# Side chains at the interface of a minibinder and an ABM domain

Our target is an ABM domain-containing protein, and the sequence we are working with may represent just one domain of it.

Target sequence: MITEVVQVDIKPGQEKDFEQAVEMAQSIFKRSKGWKSLEIHRSIEKPSRYRLFIKWETLESHTVDFREGPNFTEWRALVGPYFAAPPEVEHMTAIGKF

The site is mostly helical. One stretch of the target contributes D17, Q20, A21, M24 and R31, and another contributes T73, E74, R76, A77, L78, P81 and Y82. The loop residues P70 and P86 complete a surface that mixes nonpolar patches with charged groups. Facing it is a helical minibinder of 85 residues.

Starting binder: SVSARLLGLSRREQRQMIAMWKKSIRAIRRAMRFTKAEIRRLKRAVADGSAPDADATRREIRFYQKLYRQYQQEARFLKRLVREN

Here is the predicted structure of the unmutated complex.
Amino acid sequence: MITEVVQVDIKPGQEKDFEQAVEMAQSIFKRSKGWKSLEIHRSIEKPSRYRLFIKWETLESHTVDFREGPNFTEWRALVGPYFAAPPEVEHMTAIGKF
Amino acid sequence: SVSARLLGLSRREQRQMIAMWKKSIRAIRRAMRFTKAEIRRLKRAVADGSAPDADATRREIRFYQKLYRQYQQEARFLKRLVREN
């Protein structure tokens, strides 16, 4: 299991529309092979900044199966218009839970 | 398929998803208008010599042109989903 961490900056004033798009996108992720969960967090210090923590069974579940398929196209079409800048994406493995 | 994207949703949830696709199409169209305006502004700055770094400005134009084409593809994808439901 891996964690995809996405940082996005949203166009000021479009935060609610972005959040609604993410909420509706849960059906896309539920149809996606290897998807496990999604959490979305809004920065306190930078109110237009968000981080998404998306759990995938494998790296390839995200980078190949999702990223190269129609579910990514739909996802990006729903949320992409609200981005103020290109998202930053990183993949992480859990090393401990305390 | 589009039917698979709505499978297992209530009739109300299906209407909400279709409405969201339509709302996203409108948001994409607005983003496309802004992107086109930025391309025109940057092209004018290169043409009239007011761009401090013309090569950097030309790279920015190419970035926005690619983004515009991506928006076109995404809008066509969502329009197809709406049409088929």

Everything you will hear about structures and binding effects is computed, and none of it comes from measurement. We compare each variant with the best design so far, which I call the reference. At first, that is the starting binder.

## Helix contacts around target T73, D17 and R31

Introduced into the binder, F77L gives a predicted affinity that is severely compromised. In the reference, F77 on binder helix 3 rests against target P70, T73 and E74. With leucine, the binder cannot be placed reliably, so we have no new contacts to inspect. Leucine is still hydrophobic, which suggests that this patch needs the broad, flat surface of the ring.

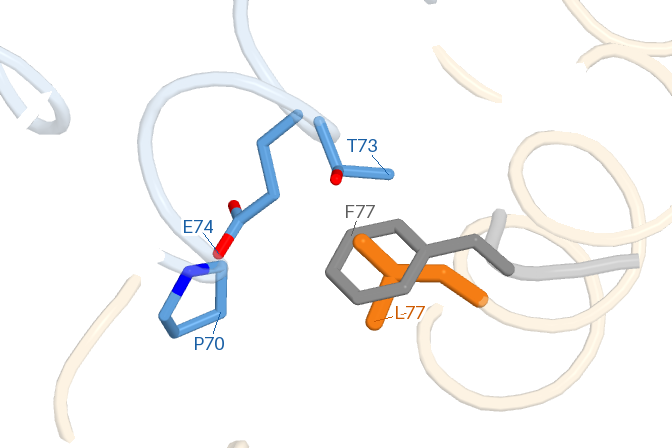
F77L beside target P70, T73 and E74, with the old side chain in gray, the new one in orange and target residues in blue. Here and below, any dashes link polar atoms that lie close in one sampled model; the text goes by what most predictions agree on, which may be fewer bonds.

If K23M is introduced, the computed verdict is a large impairment of binding. K23, on binder helix 2, lies against target D17, forms a salt bridge with it and hydrogen bonds to target Q20. Methionine has a similar reach but lacks the charged amino group. The variant has no dependable pose, and losing those polar interactions is a plausible cause.

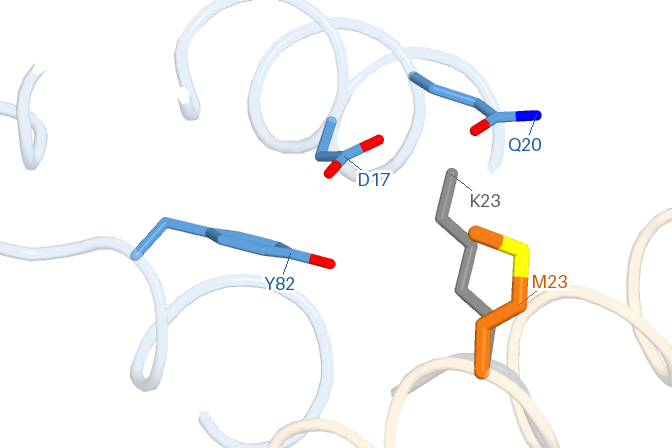
K23M laid onto the earlier design's pose, with target D17, Q20 and Y82.

With R5V in place, the binder is predicted to underperform the reference by a wide margin. R5, on binder helix 1, has mixed surroundings: it hydrogen bonds to target N71 and pairs with target E74, but also presses against the like-charged target R31. Valine can make neither polar bond, and its branching near the backbone suits helices poorly. The complex is too uncertain to tell us what matters here.

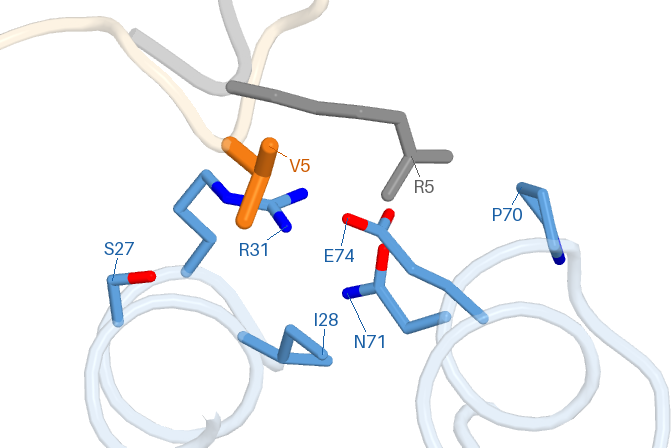
R5V with target S27, I28, R31, P70, N71 and E74.

In the modelled complex, the R5Y variant binds far less favorably than the reference. Tyrosine replaces the flexible, charged arginine with a rigid ring, and again no clear binding arrangement emerges. The ring may be hard to accommodate near target R31 and N71.

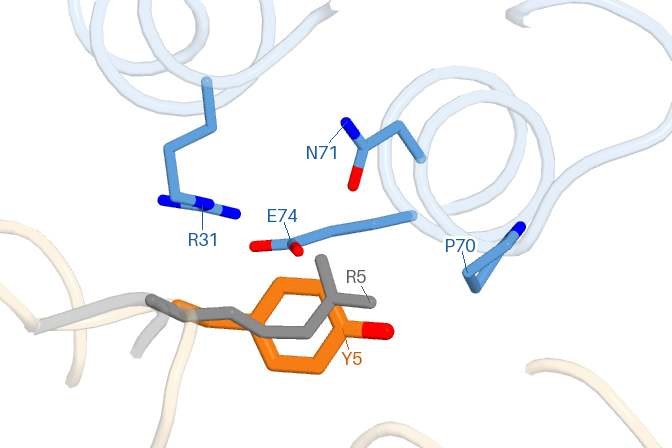
R5Y with target R31, P70, N71 and E74.

The substitution Y71W gives a much poorer predicted affinity. Y71, on binder helix 3, only grazes target G80 and P81, so its contacts do little to explain a loss this large. Tryptophan might crowd the interface or disturb the binder's own packing, but we have no trustworthy pose in which to check.

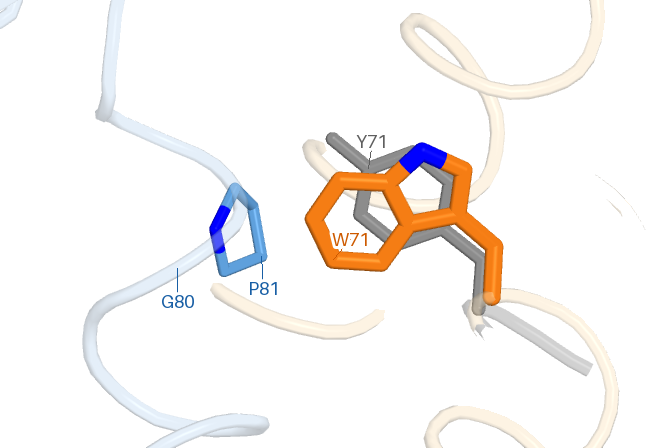
Y71W with target G80 and P81.

If we introduce K23R, the prediction is impaired binding. Arginine keeps the positive charge that binder K23 offers to target D17, yet the variant's position on the target is uncertain. The loss is milder than with methionine. I would infer that charge helps, and that lysine's compact tip fits between target D17 and Q20 better than a broad guanidinium group.

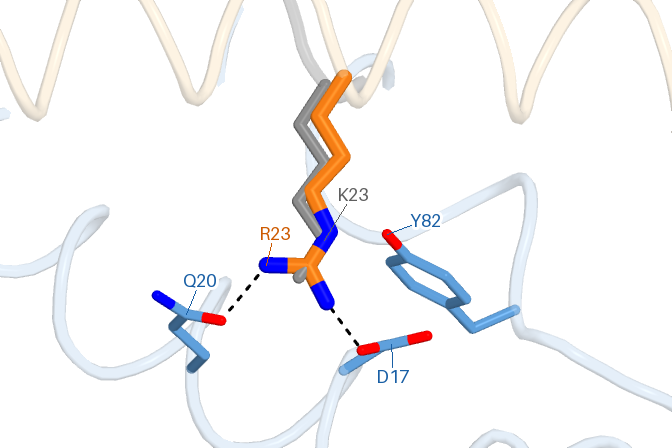
K23R with target D17, Q20 and Y82.

With F77V in place, the binder falls far below the reference in predicted binding. Valine is smaller still than leucine and is unlikely to span target P70, T73 and E74 as phenylalanine does. Neither aliphatic replacement yields a reliable complex, which supports the idea that the ring's size and shape matter.

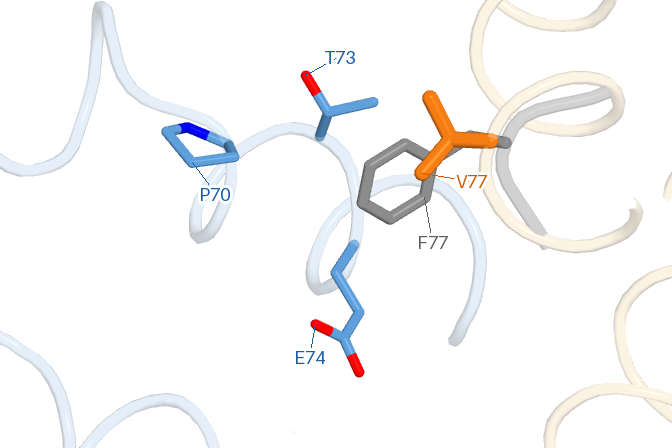
F77V with target P70, T73 and E74.

## The target helix from R76 to Y82

In the modelled complex, the A27L variant binds about as favorably as the reference. Alanine and leucine at this position on binder helix 2 both sit against target P81 and Y82. Elsewhere, binder Q16 gains contact with target M24, while binder K23 loses its hydrogen bond to target Q20 and binder I28 leaves target P81. These changes may offset one another, and we keep alanine.

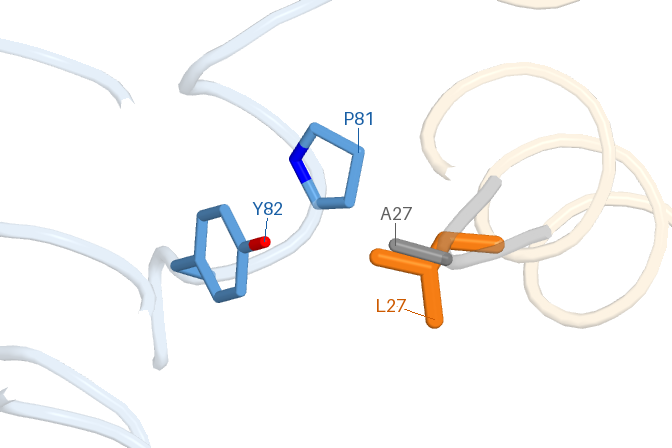
A27L with target P81 and Y82.

Introduced into the binder, E74D gives a predicted affinity that is greatly improved. Note that this is the binder's own E74, on helix 3. The glutamate lies against target R76 and A77 without forming a salt bridge. Aspartate, one methylene shorter, keeps the A77 contact and does form a salt bridge with R76.

Binder S24 also gains a hydrogen bond to the backbone of target L78, and binder Q70 comes to rest against target R76. Since the charge is unchanged, the likely explanation is geometry: the shorter side chain puts its carboxylate where the arginine can use it. We carry E74D forward in the new reference.

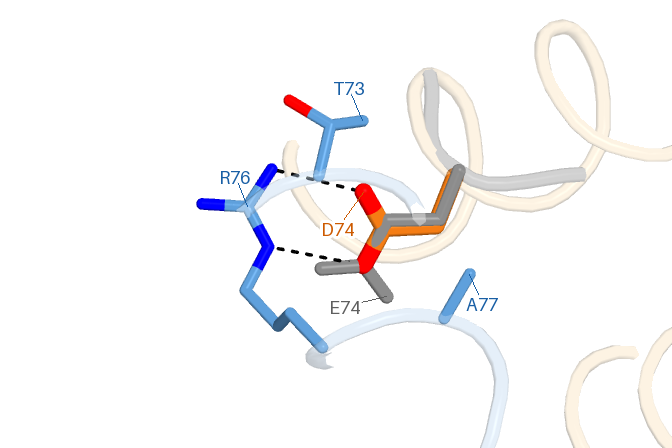
E74D with target T73, R76 and A77.

If A27Y is added, the computed verdict is a severe impairment. Tyrosine keeps alanine's contacts with target P81 and Y82, reaches target Q14 and D17, and hydrogen bonds to D17. Those extra contacts do not explain a loss. Perhaps the ring is too bulky where leucine was tolerated, or intrudes on the acid that binder K23 uses. Either way, touching more of the target does not guarantee a better design.

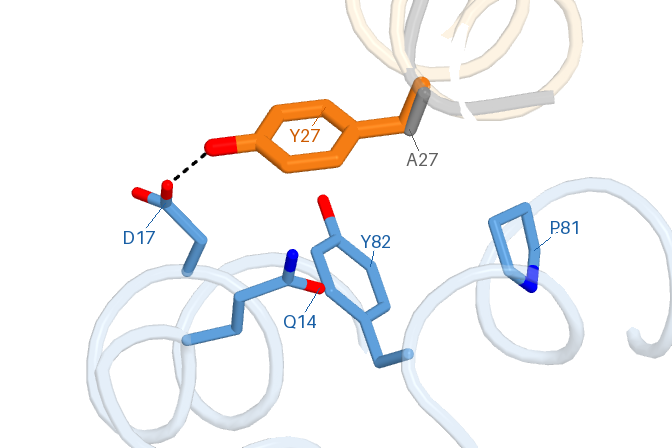
A27Y with target Q14, D17, P81 and Y82.

## Binder helix 1 and the margins of the site

With R5A in place, the binder is predicted to outperform the reference. Arginine's hydrogen bond to target N71 and salt bridge with target E74 are gone, but so is the positive charge beside target R31. The backbone of binder A5 now hydrogen bonds to R31. Binder M20 also gains contact with target L78, while binder S24 loses its hydrogen bond to that residue's backbone.

Valine and tyrosine removed the charge too, so relief of repulsion cannot be the whole story. A small, helix-friendly residue may be what lets the backbone approach. Bear in mind, though, that those two variants lacked E74D, so the comparison is imperfect. Our reference is now R5A/E74D.

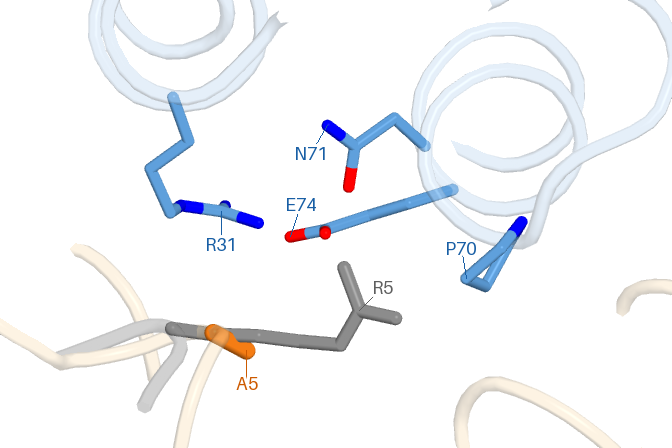
R5A with target R31, P70, N71 and E74.

Modelled with the target, the K66R variant binds about as well as the reference. Neither lysine nor arginine at this position on binder helix 3 makes a lasting contact with the target. The substitution preserves charge and apparently changes little, so K66 stays.

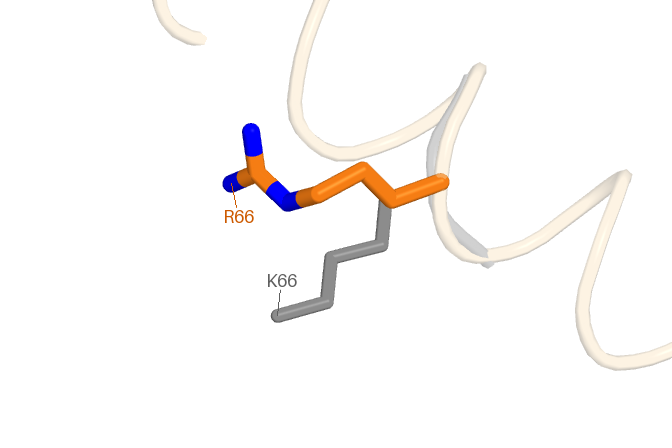
K66R, with no target residue close enough to be drawn.

The substitution A4S leaves predicted affinity essentially conserved. A4, on binder helix 1, only brushes target R31, and serine does the same. The added hydroxyl seems to find no useful partner on the target, and we do not carry it forward.

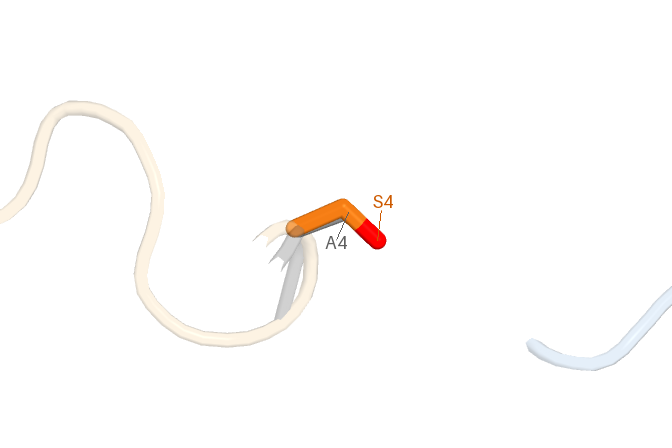
A4S, with no target residue near enough to be shown.

## Helices 3 and 2 against target R76, P86 and D17

If we introduce Q70W, binding is expected to suffer badly. Q70, on binder helix 3, lies against target R76, whereas tryptophan holds no consistent contact with the target. Binder M20 also loses target L78, although binder Q16 gains target M24. A slim polar side chain probably fits beside the arginine better than a bulky indole, whose effects seem to spread to helix 2.

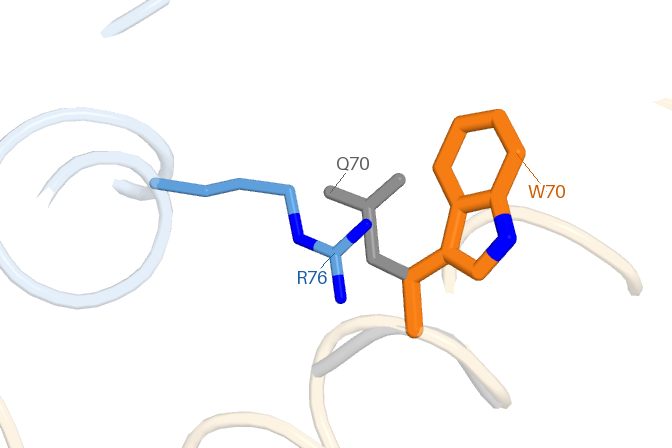
Q70W with target R76.

With F63Y in place, the binder roughly matches the reference in predicted binding. Both rings, presented from binder helix 3, sit against target P86. Aromatic faces generally pair well with proline, and the extra hydroxyl appears neither to help nor to interfere. The reference keeps F63.

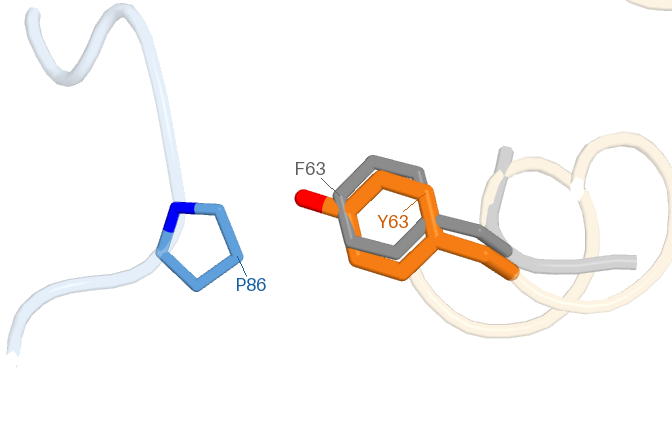
F63Y with target P86.

In the modelled complex, the D74Y variant binds far less favorably than the reference. Binder D74 touches target R76 and A77 and forms the salt bridge with R76. Tyrosine removes the charge and adds considerable bulk, and the binder no longer settles into a credible pose. Taken with the glutamate result, this suggests that the position needs a side chain that is both short and acidic.

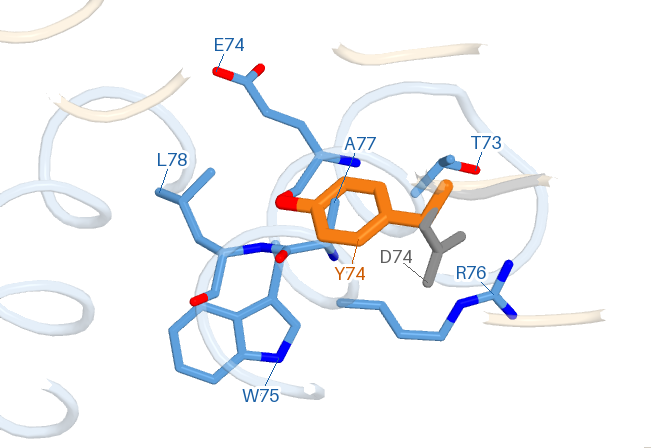
D74Y laid onto the earlier design's pose, with target T73, E74, W75, R76, A77 and L78.

Introduced into the binder, K23L gives a lower predicted affinity. Leucine still touches target D17, but the salt bridge and the hydrogen bond to target Q20 are lost. Packing also slips elsewhere: binder I28 against target A77, binder A31 against target P81, and binder D74 against target R76. As with methionine, a nonpolar chain seems unable to replace lysine's polar interactions, which may help seat the wider interface.

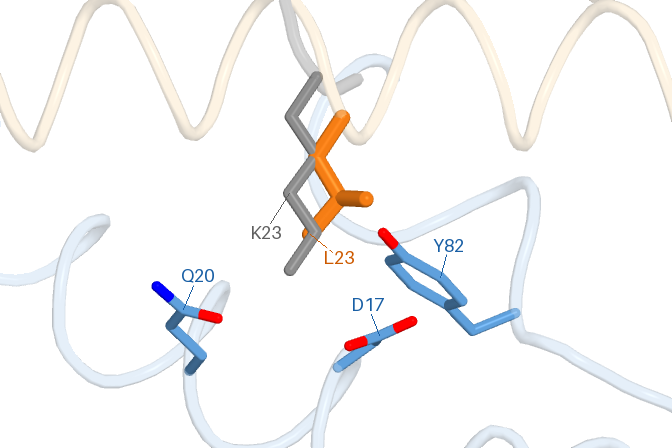
K23L with target D17, Q20 and Y82.

## The interface as a whole

The best design overall is R5A/E74D. It is predicted to bind far better than the starting binder, and its interface is modelled with confidence.

Final binder: SVSAALLGLSRREQRQMIAMWKKSIRAIRRAMRFTKAEIRRLKRAVADGSAPDADATRREIRFYQKLYRQYQQDARFLKRLVREN

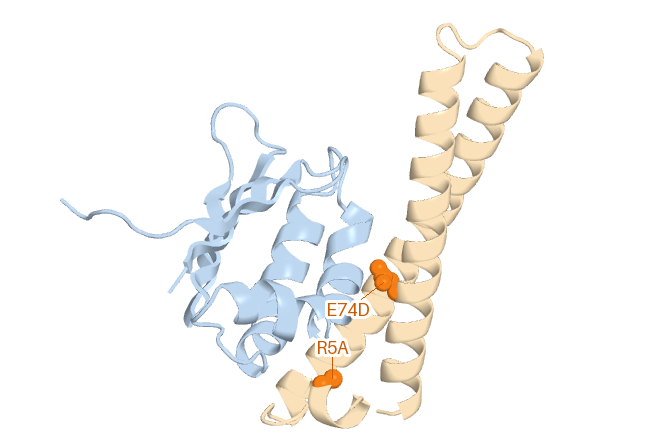
The whole final complex, with the target in pale blue, the binder in pale orange and the side chains changed by R5A/E74D as orange spheres.

So what does this target want from a binder? The predictions favor a largely nonpolar face built from helices 2 and 3. Binder M17 and M20 cover target M24, while binder S24, A27, I28 and A31 lie along target A77, L78, P81 and Y82. Binder L78 meets target A77, and binder L81 and W21 engage target E74, the latter through a hydrogen bond. Of these, only position 27 was varied, so the case for the others rests on the modelled structure alone.

Around that face, the predictions favor precisely placed charges: aspartate at binder position 74 for target R76, and lysine at 23 for target D17 and Q20. At both, another residue of the same charge does worse. They also favor phenylalanine at 77 over target P70, T73 and E74, glutamine at 70 beside target R76 and, at least alongside D74, alanine at 5 next to target R31. There is some freedom for serine at binder position 4, leucine at 27, tyrosine at 63 and arginine at 66.

The predictions argue against smaller aliphatic residues at binder position 77, nonpolar replacements at 23, valine at 5, tyrosine at 5, 27 or 74, and tryptophan at 70 or 71. On this surface, they favor matching a side chain's length and shape to its partner over adding bulk.